Editing a minibinder against RecX

The target is the regulatory protein RecX from Pseudidiomarina, and the binder is a helical protein of 64 residues. All structures and binding outcomes here are computed predictions, not laboratory measurements.

Target sequence: MVAEEATSEELRVQAEESLLRLLGRREHSQFELRQKLRQRGFPNDIIQALLVKAETNGWQSDERYTEIWLRQQLATGNGPLKIKAKAASKGIGSELLDHALMQAEPDWVAIGFEQLCKRFGAAPAAQKSEREKRMRYLQGRGFNFDHVKQILAQQNASDDAHSY

Starting binder: SREERRERLGRALIMARIELERQTGAFLRSGGRPRDPEAALRRIEESEERVDALYRALDEELAR

Predicted complex (target, then binder):
Amino acid sequence: MVAEEATSEELRVQAEESLLRLLGRREHSQFELRQKLRQRGFPNDIIQALLVKAETNGWQSDERYTEIWLRQQLATGNGPLKIKAKAASKGIGSELLDHALMQAEPDWVAIGFEQLCKRFGAAPAAQKSEREKRMRYLQGRGFNFDHVKQILAQQNASDDAHSY
Amino acid sequence: SREERRERLGRALIMARIELERQTGAFLRSGGRPRDPEAALRRIEESEERVDALYRALDEELAR
């Protein structure tokens, strides 16, 4: 069975309907929309015109996408290095991410401390090998060396306070 | 027309979803302590219901 080729106007209508359905489900970046619409077979020129229209009409915003995405990353307990690496794969530009980070002003030590305690409990590491394991865990979540040191120091300070 | 109804419902759903996300983002940024938390939560619930209603209306329109 052979389907007939759609005209340019029919393709534009179909692409817009596809985009509206995607955006109805959740916010998307332009990067993600381009990928999904190309995967659905729409020509690049139609996709590009449609992305401009969507941004102009307020249907789509990379800024909104970045803010929502960052909030989810922070709630997951990811550190700044992991967030920056993941943002690149999502097509989020560094300037836009930096702006979102400045608005959120995350407390990296508090975020990392919560994750550390959730994973290992509140008690400080009893042995050097345990402390090294915890450092590797925090580094794997994307916290830099200075934050890791502060997070572990906070856990020790909490335990010292309870010692008396 | 069907296409016009689909487009209208699609746009309405997008805008309702955006408003819901704005409200929830603002609530979370306040740490769950806006000026009037019960009113804020009620507005969020109302926005969730509107999104759900528009989602169902669009699903019904697409099934025709």

The site is mostly helical. The target's Leu20, Leu23 and Trp59 form a hydrophobic patch beside Gly24, with acidic Glu16, Glu17 and Glu27 and several arginines around it. The binder presents mainly its first helix.

Each trial edits the best design so far and is compared with it. Edits always refer to the binder, and three-letter names refer to the target unless marked otherwise.

Problem 1. Arginine 6, which grazes Glu17, goes to glutamine. Arginine 17 goes to histidine; it hydrogen-bonds to the Leu23 backbone, lies against Arg26 and forms a salt bridge with Glu27. What is the predicted consequence for binding?

Solution. It becomes much weaker, and the binder has no reliable placement. Histidine is shorter and usually uncharged, so it probably cannot replace arginine's bonds, though either edit may contribute.

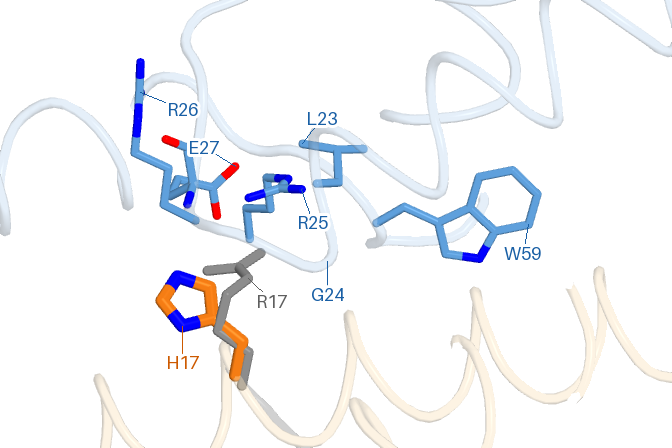
Arginine 17 to histidine near Leu23, Arg26 and Glu27, overlaid on the earlier pose, with the old side chain gray, the new orange and the target blue. Each close-up shows one of several predicted models, with close polar atoms joined by dashes; the discussion ignores those that don't recur across predictions.

Problem 2. Leucine 13, against Gly24, and leucine 28, against Arg71, both go to isoleucine. Isoleucine 14, on the hydrophobic patch, goes to leucine, and isoleucine 18, against Trp59 and Arg64, to valine. Summarise the predicted effect.

Solution. Greatly reduced binding, with no dependable pose. Every edit preserves hydrophobicity, which suggests that shape matters somewhere among these positions.

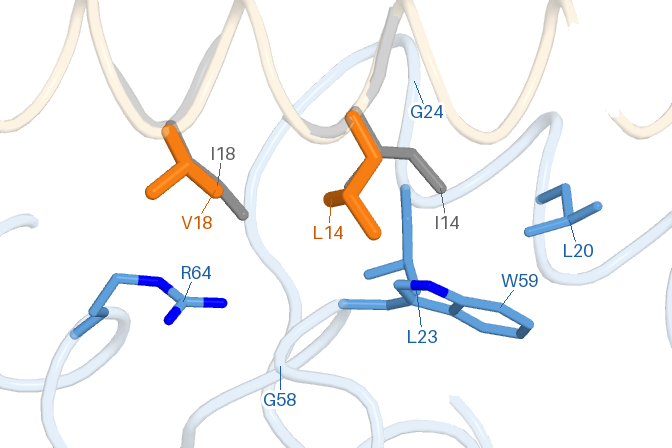
Isoleucine 14 to leucine and isoleucine 18 to valine near Leu20, Trp59 and Arg64, overlaid on the earlier pose.

Problem 3. Isoleucine 14 on the patch goes to tyrosine, and arginine 17, bonded to Leu23 and Glu27, to lysine. Is the binder improved?

Solution. It appears not; predicted binding worsens sharply and the pose is uncertain. Tyrosine may crowd the patch, while lysine keeps the charge but lacks arginine's broad hydrogen-bonding tip.

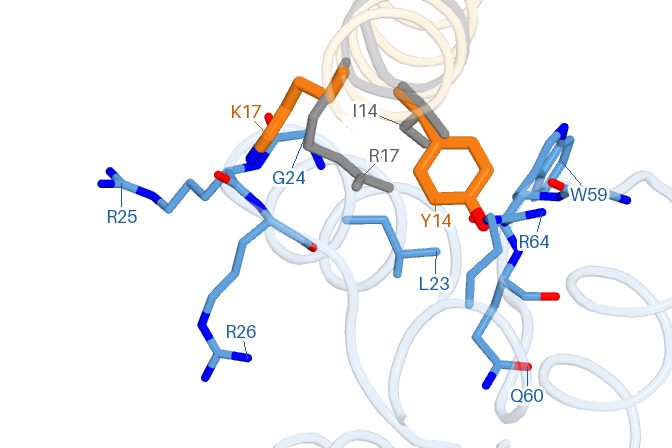
Arginine 17 to lysine and isoleucine 14 to tyrosine near Leu23, Arg26 and Trp59, overlaid on the earlier pose.

Problem 4. Leucine 28, against Arg71, goes to tyrosine. Tyrosine 55, hydrogen-bonded to Arg25 from the second helix, goes to methionine. Is this variant predicted to bind worse?

Solution. No, they are comparable. The new tyrosine still meets Arg71, methionine only brushes Arg25, and the binder's Arg29 no longer sits near the like-charged Arg71. These edge positions seem tolerant. The starting design stays.

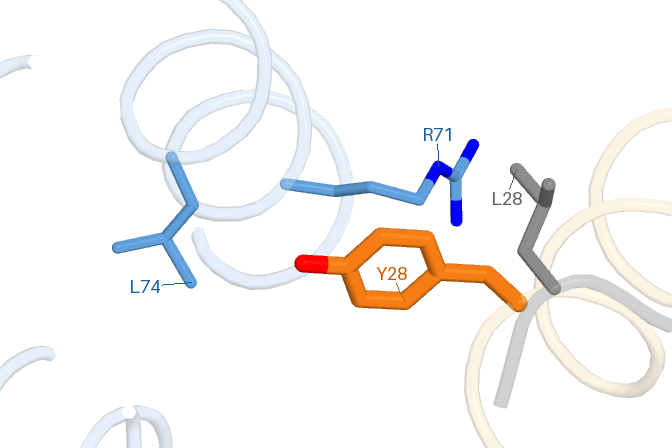
Leucine 28 to tyrosine beside Arg71 and Leu74.

Problem 5. Leucine 13, against Gly24, goes to proline, and threonine 24, with no lasting target contact, to isoleucine. Does this represent an improvement?

Solution. No, a large predicted regression, without a trustworthy pose. Proline lacks the backbone NH that a helix needs, so it probably distorts the binding helix.

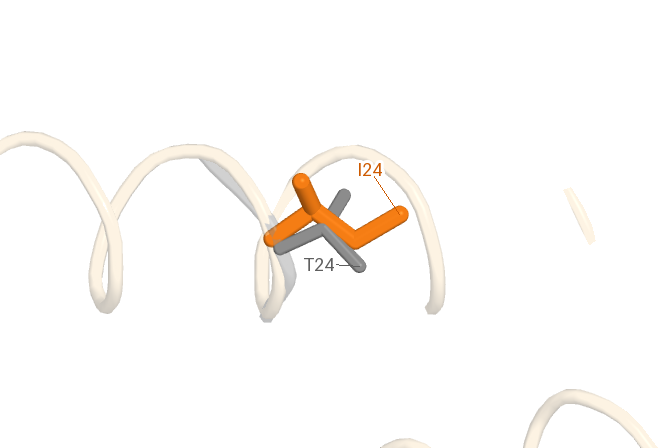
Threonine 24 to isoleucine, overlaid on the earlier pose, with no target residue close enough to draw.

Problem 6. Glutamate 7, near the like-charged Glu16, goes to arginine, and isoleucine 14 on the patch to valine. Does this make a better binder?

Solution. Yes, the prediction is that it does, and both edits are carried forward. The new arginine rests against Glu16, which also gains a salt bridge to the binder's Arg11. Valine keeps Leu20, Leu23 and Trp59, while the binder's Tyr55 loses its hydrogen bond to Arg25. Relief of charge repulsion is a plausible cause, though neither edit is tested alone.

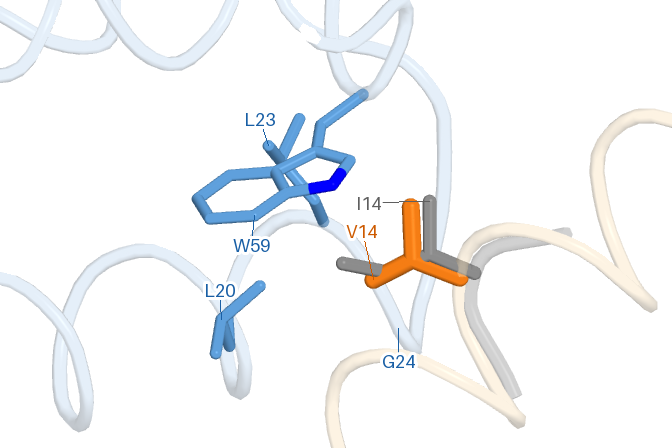
Isoleucine 14 to valine among Leu20, Leu23, Gly24 and Trp59.

Problem 7. Glutamate 21, near the like-charged Glu27, goes to isoleucine, and leucine 62, skimming Arg21, to tyrosine. What happens to predicted binding?

Solution. It becomes weaker. Isoleucine contacts Glu27 and Ile68, and tyrosine lies against Arg21 and hydrogen-bonds to Glu17. However, the binder's Val14 loses Leu20 and its Arg17 no longer nestles against Glu27. The new contacts may come at the expense of more central ones.

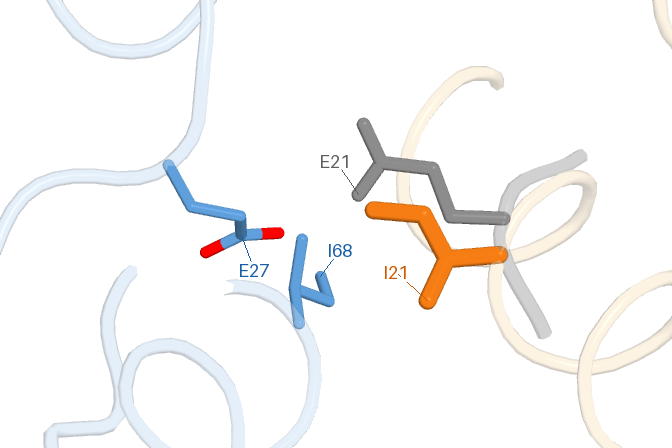
Glutamate 21 to isoleucine beside Glu27 and Ile68.

Problem 8. Arginine 7, against Glu16, returns to glutamate, and valine 14 on the patch to isoleucine. Methionine 15, grazing Gly58 and Trp59, goes to aspartate, and glycine 25, grazing Arg71, to valine. Summarise the predicted effect.

Solution. Greatly reduced binding, with no settled pose. The reversions presumably restore the repulsion with Glu16, and aspartate puts a charge beside the hydrophobic patch. The individual costs cannot be separated.

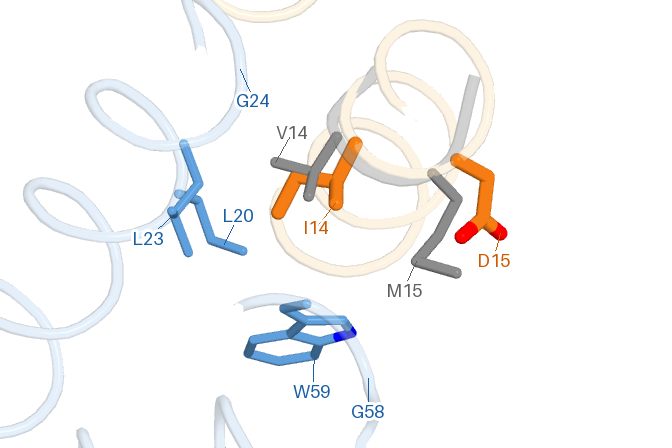
Valine 14 to isoleucine and methionine 15 to aspartate near Leu20, Gly58 and Trp59.

Problem 9. Leucine 13, against Gly24, goes to methionine, and glutamate 21, near Glu27, to leucine. Is the binder improved?

Solution. It appears not; predicted binding worsens greatly. Methionine still covers Gly24, leucine meets Glu27 and Ile68, and the binder's Leu62 settles against Arg21. These contacts do not explain the drop, although a bulky hydrophobic residue beside charged Glu27 is again a suspect.

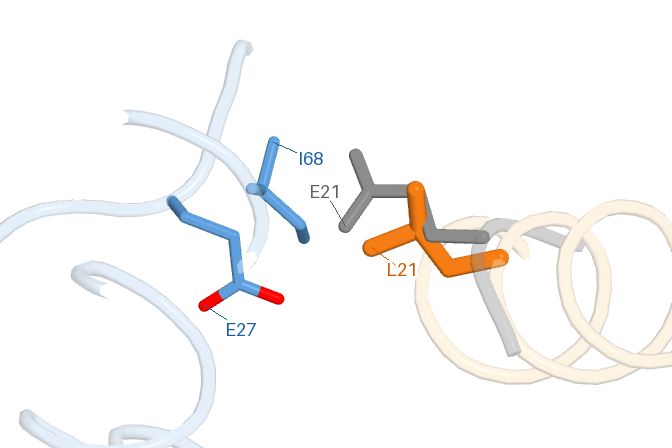
Glutamate 21 to leucine beside Glu27 and Ile68.

Problem 10. Arginine 6, now salt-bridged to Glu17, and glutamate 21, near Glu27, both go to glutamine. Arginine 17, bonded to Glu27 and the Leu23 and Arg26 backbones, goes to lysine, as does tyrosine 55, which brushes Gly24 and Arg25. Is this variant predicted to bind worse?

Solution. Yes, far worse, and its placement is unreliable. Losing both arginines probably removes important polar anchors, and lysine 55 may add repulsion near Arg25.

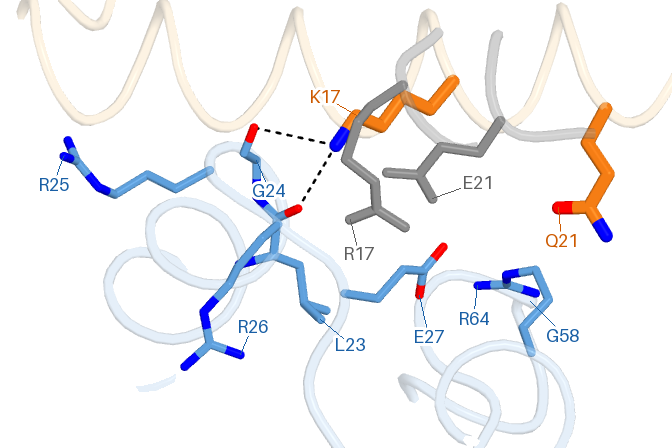
Arginine 17 to lysine and glutamate 21 to glutamine near Leu23, Arg26 and Glu27.

Problem 11. Arginine 7, against Glu16, goes to tyrosine, and leucine 13, against Gly24, to phenylalanine. Does this represent an improvement?

Solution. No, a large predicted regression. Tyrosine hydrogen-bonds to Glu16 and reaches Leu20, and phenylalanine stays on Gly24, but the binder's Arg11 loses its salt bridge to Glu16. That loss may matter, or the rings may fit poorly.

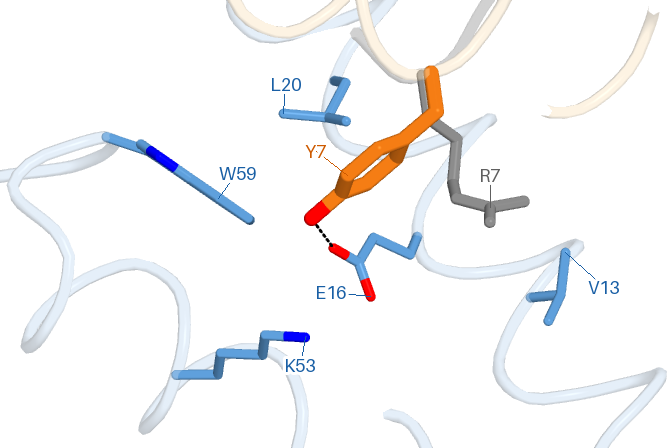
Arginine 7 to tyrosine near Glu16, Leu20 and Trp59.

Problem 12. Arginine 11, salt-bridged to Glu16 and lying across Leu20 and Trp59, goes to glutamine. Isoleucine 18, against Trp59 and Arg64, goes to asparagine. Does this make a better binder?

Solution. No, a much worse one by prediction, with no convincing pose. Both edits offer polar amides to Trp59, probably taking away the nonpolar surface that covers it.

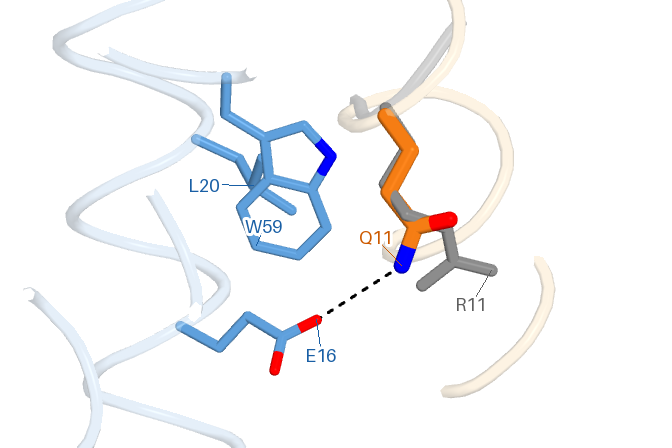
Arginine 11 to glutamine near Glu16, Leu20 and Trp59.

Problem 13. Arginine 11, touching Glu16, Leu20 and Trp59, goes to isoleucine, and glutamate 21, near Glu27, to aspartate. What is the predicted consequence for binding?

Solution. It becomes stronger, and both edits are kept. Isoleucine covers Leu20 and Trp59, while the binder's Arg7 takes over the Glu16 salt bridge, albeit near the like-charged Lys53. The shorter aspartate touches Ile68 and avoids Glu27, and the binder's Glu3 reaches Val13. Better hydrophobic cover and less repulsion may both help.

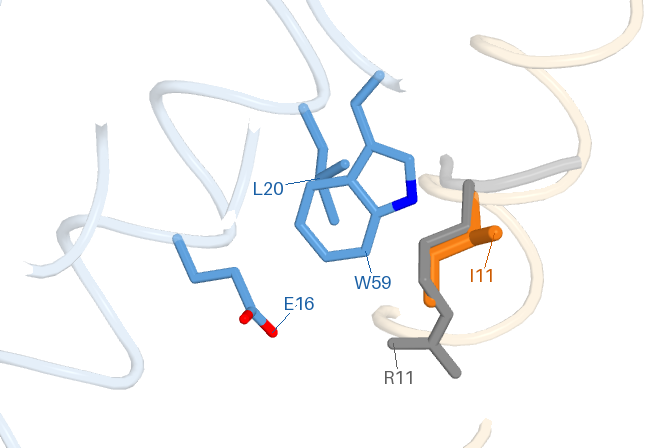
Arginine 11 to isoleucine near Glu16, Leu20 and Trp59.

Problem 14. Glutamate 3, against Val13, goes to arginine. Tyrosine 55, now hydrogen-bonded to Arg21 and touching Arg25, goes to methionine. Arginine 35 in the loop goes to proline and arginine 43 to glutamine; neither has a steady target contact. Summarise the predicted effect.

Solution. Enhanced binding, and all four edits are carried forward. Arginine 3 keeps Val13, and the binder's Arg7 lies closer against Glu16. Positions 35, 43 and 55 make no lasting contact, and the binder's Asp59 loses a salt bridge to Arg21. The contacts do not clearly explain the gain; positive charge near the target's glutamates, or a stiffer loop, might contribute.

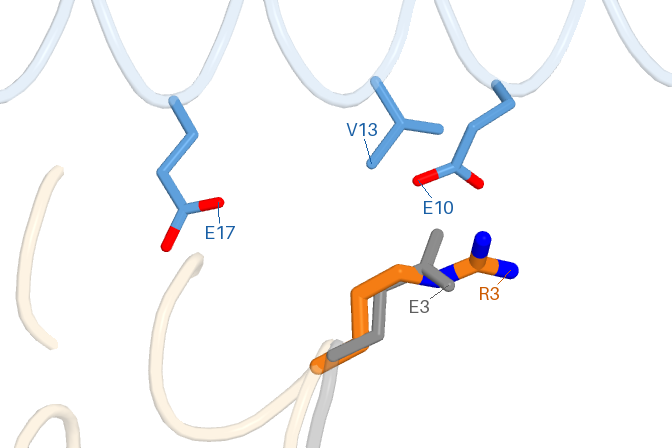
Glutamate 3 to arginine near Glu10, Val13 and Glu17.

Problem 15. Leucine 13, against Gly24, goes to phenylalanine, and aspartate 21, against Ile68, to glycine. Is the binder improved?

Solution. It appears not; predicted binding worsens. Phenylalanine retains Gly24, but glycine gives up Ile68 and may loosen the helix. This variant shares phenylalanine 13 with trial 11, so the ring is also suspect.

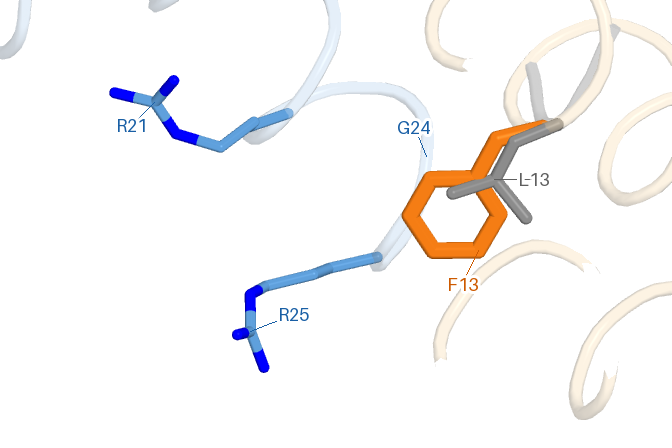
Leucine 13 to phenylalanine near Arg21, Gly24 and Arg25.

Problem 16. Arginine 6, salt-bridged to Glu17, goes to glutamine, and aspartate 21, against Ile68, to asparagine. Leucine 13, against Gly24, and arginine 17, bonded to Leu23 and Glu27, both go to lysine. Is this variant predicted to bind worse?

Solution. Yes, worse. Positions 13 and 21 keep their partners. Glutamine loses Glu17, which pairs with the binder's Arg3 instead. Lysine 17 shifts to Gly24 and Arg25, without the backbone hydrogen bond or salt bridge, suggesting that charge alone cannot replace arginine here.

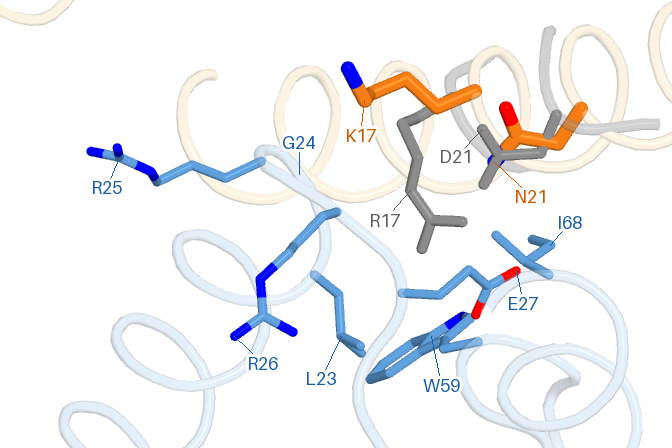
Arginine 17 to lysine and aspartate 21 to asparagine near Gly24, Arg25, Glu27 and Ile68.

Problem 17. Valine 14 on the patch goes to isoleucine, and leucine 28, against Arg71, to glutamate. Does this represent an improvement?

Solution. No; predicted binding is neither better nor worse, and the edits are not kept. Isoleucine touches the same patch, glutamate forms a salt bridge with Arg71, and the binder's Arg3 forms one with Glu17. Salt bridges at the rim may gain little because water competes for the charges.

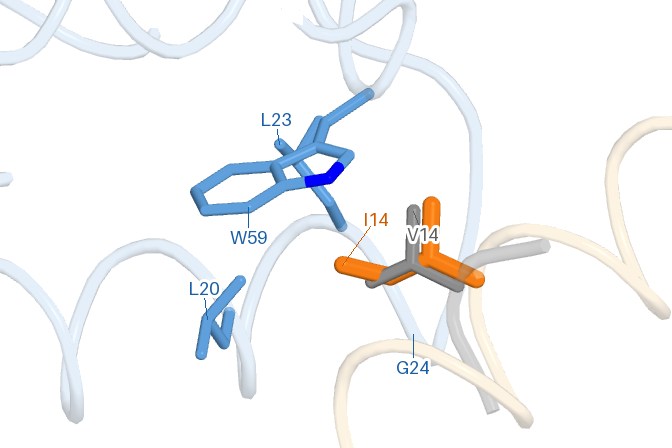
Valine 14 to isoleucine among Leu20, Leu23, Gly24 and Trp59.

Problem 18. Arginine 7, salt-bridged to Glu16, goes to lysine, and isoleucine 18, against Trp59 and Arg64, to leucine. Arginine 17, bonded to Leu23 and Glu27, and leucine 62, skimming Arg21, both go to methionine. Does this make a better binder?

Solution. No, a far worse one by prediction, with an uncertain pose. Methionine can make neither of arginine 17's polar bonds, a likely cause, though the other edits may contribute.

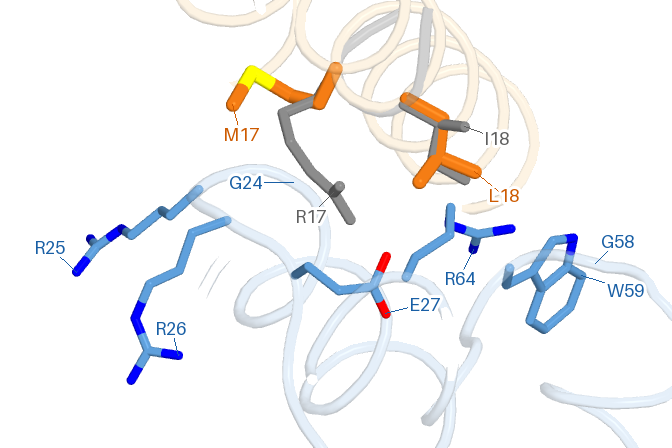
Arginine 17 to methionine and isoleucine 18 to leucine near Glu27, Trp59 and Arg64, overlaid on the earlier pose.

Problem 19. Arginine 7, salt-bridged to Glu16 and near Lys53, goes to glutamine, and isoleucine 18, against Trp59 and Arg64, to valine. What is the predicted consequence for binding?

Solution. Essentially none, and the best design so far stays. Glutamine hydrogen-bonds to Glu16, so a positive charge seems dispensable here. Valine keeps Arg64 but loses Trp59, which the binder's Met15 now contacts, perhaps compensating.

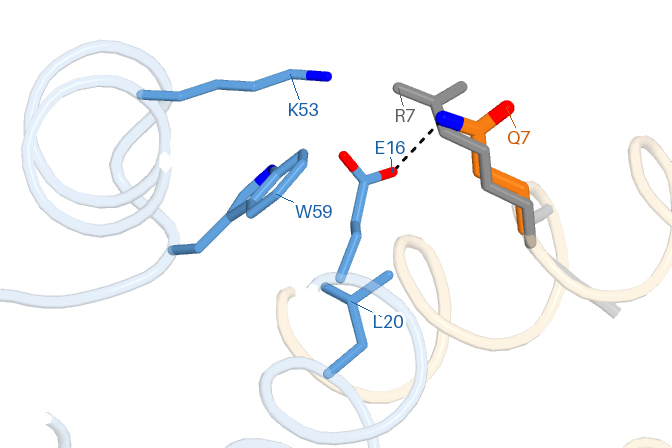
Arginine 7 to glutamine near Glu16, Leu20 and Lys53.

The best design overall comes from trial 14 and includes the edits of trials 6 and 13. It is predicted to bind far better than the start, with a confidently modelled interface.

Final binder: SRRERRRRLGIALVMARIELDRQTGAFLRSGGRPPDPEAALRQIEESEERVDALMRALDEELAR

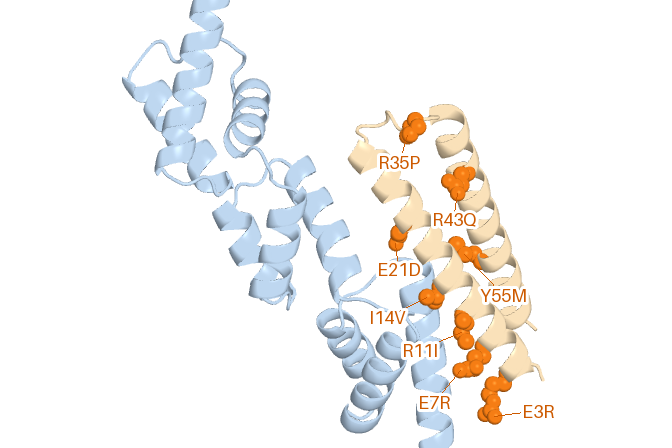
The final complex, with the target pale blue, the binder pale orange and side chains that differ from the start as orange spheres.

The predictions favor a first helix that covers the target's Leu20, Leu23 and Trp59 with compact, branched hydrophobic side chains: isoleucine at binder position 11, and valine or isoleucine at 14 and 18. They also favor arginine at 17, bonding to the Leu23 backbone and Glu27, and leucine at 13, over Gly24. Every variant replacing either fares worse, although always alongside other edits.

Around this core, the predictions favor arginine or glutamine at 7 facing Glu16, arginine at 6 facing Glu17, and a short aspartate at 21 beside Ile68. Positions 28 and 55 appear tolerant. They suggest avoiding an acid at 7, polar amides at 11 and 18, aromatic rings at 13 and 14, bulky hydrophobic residues at 21, and proline within the binding helix.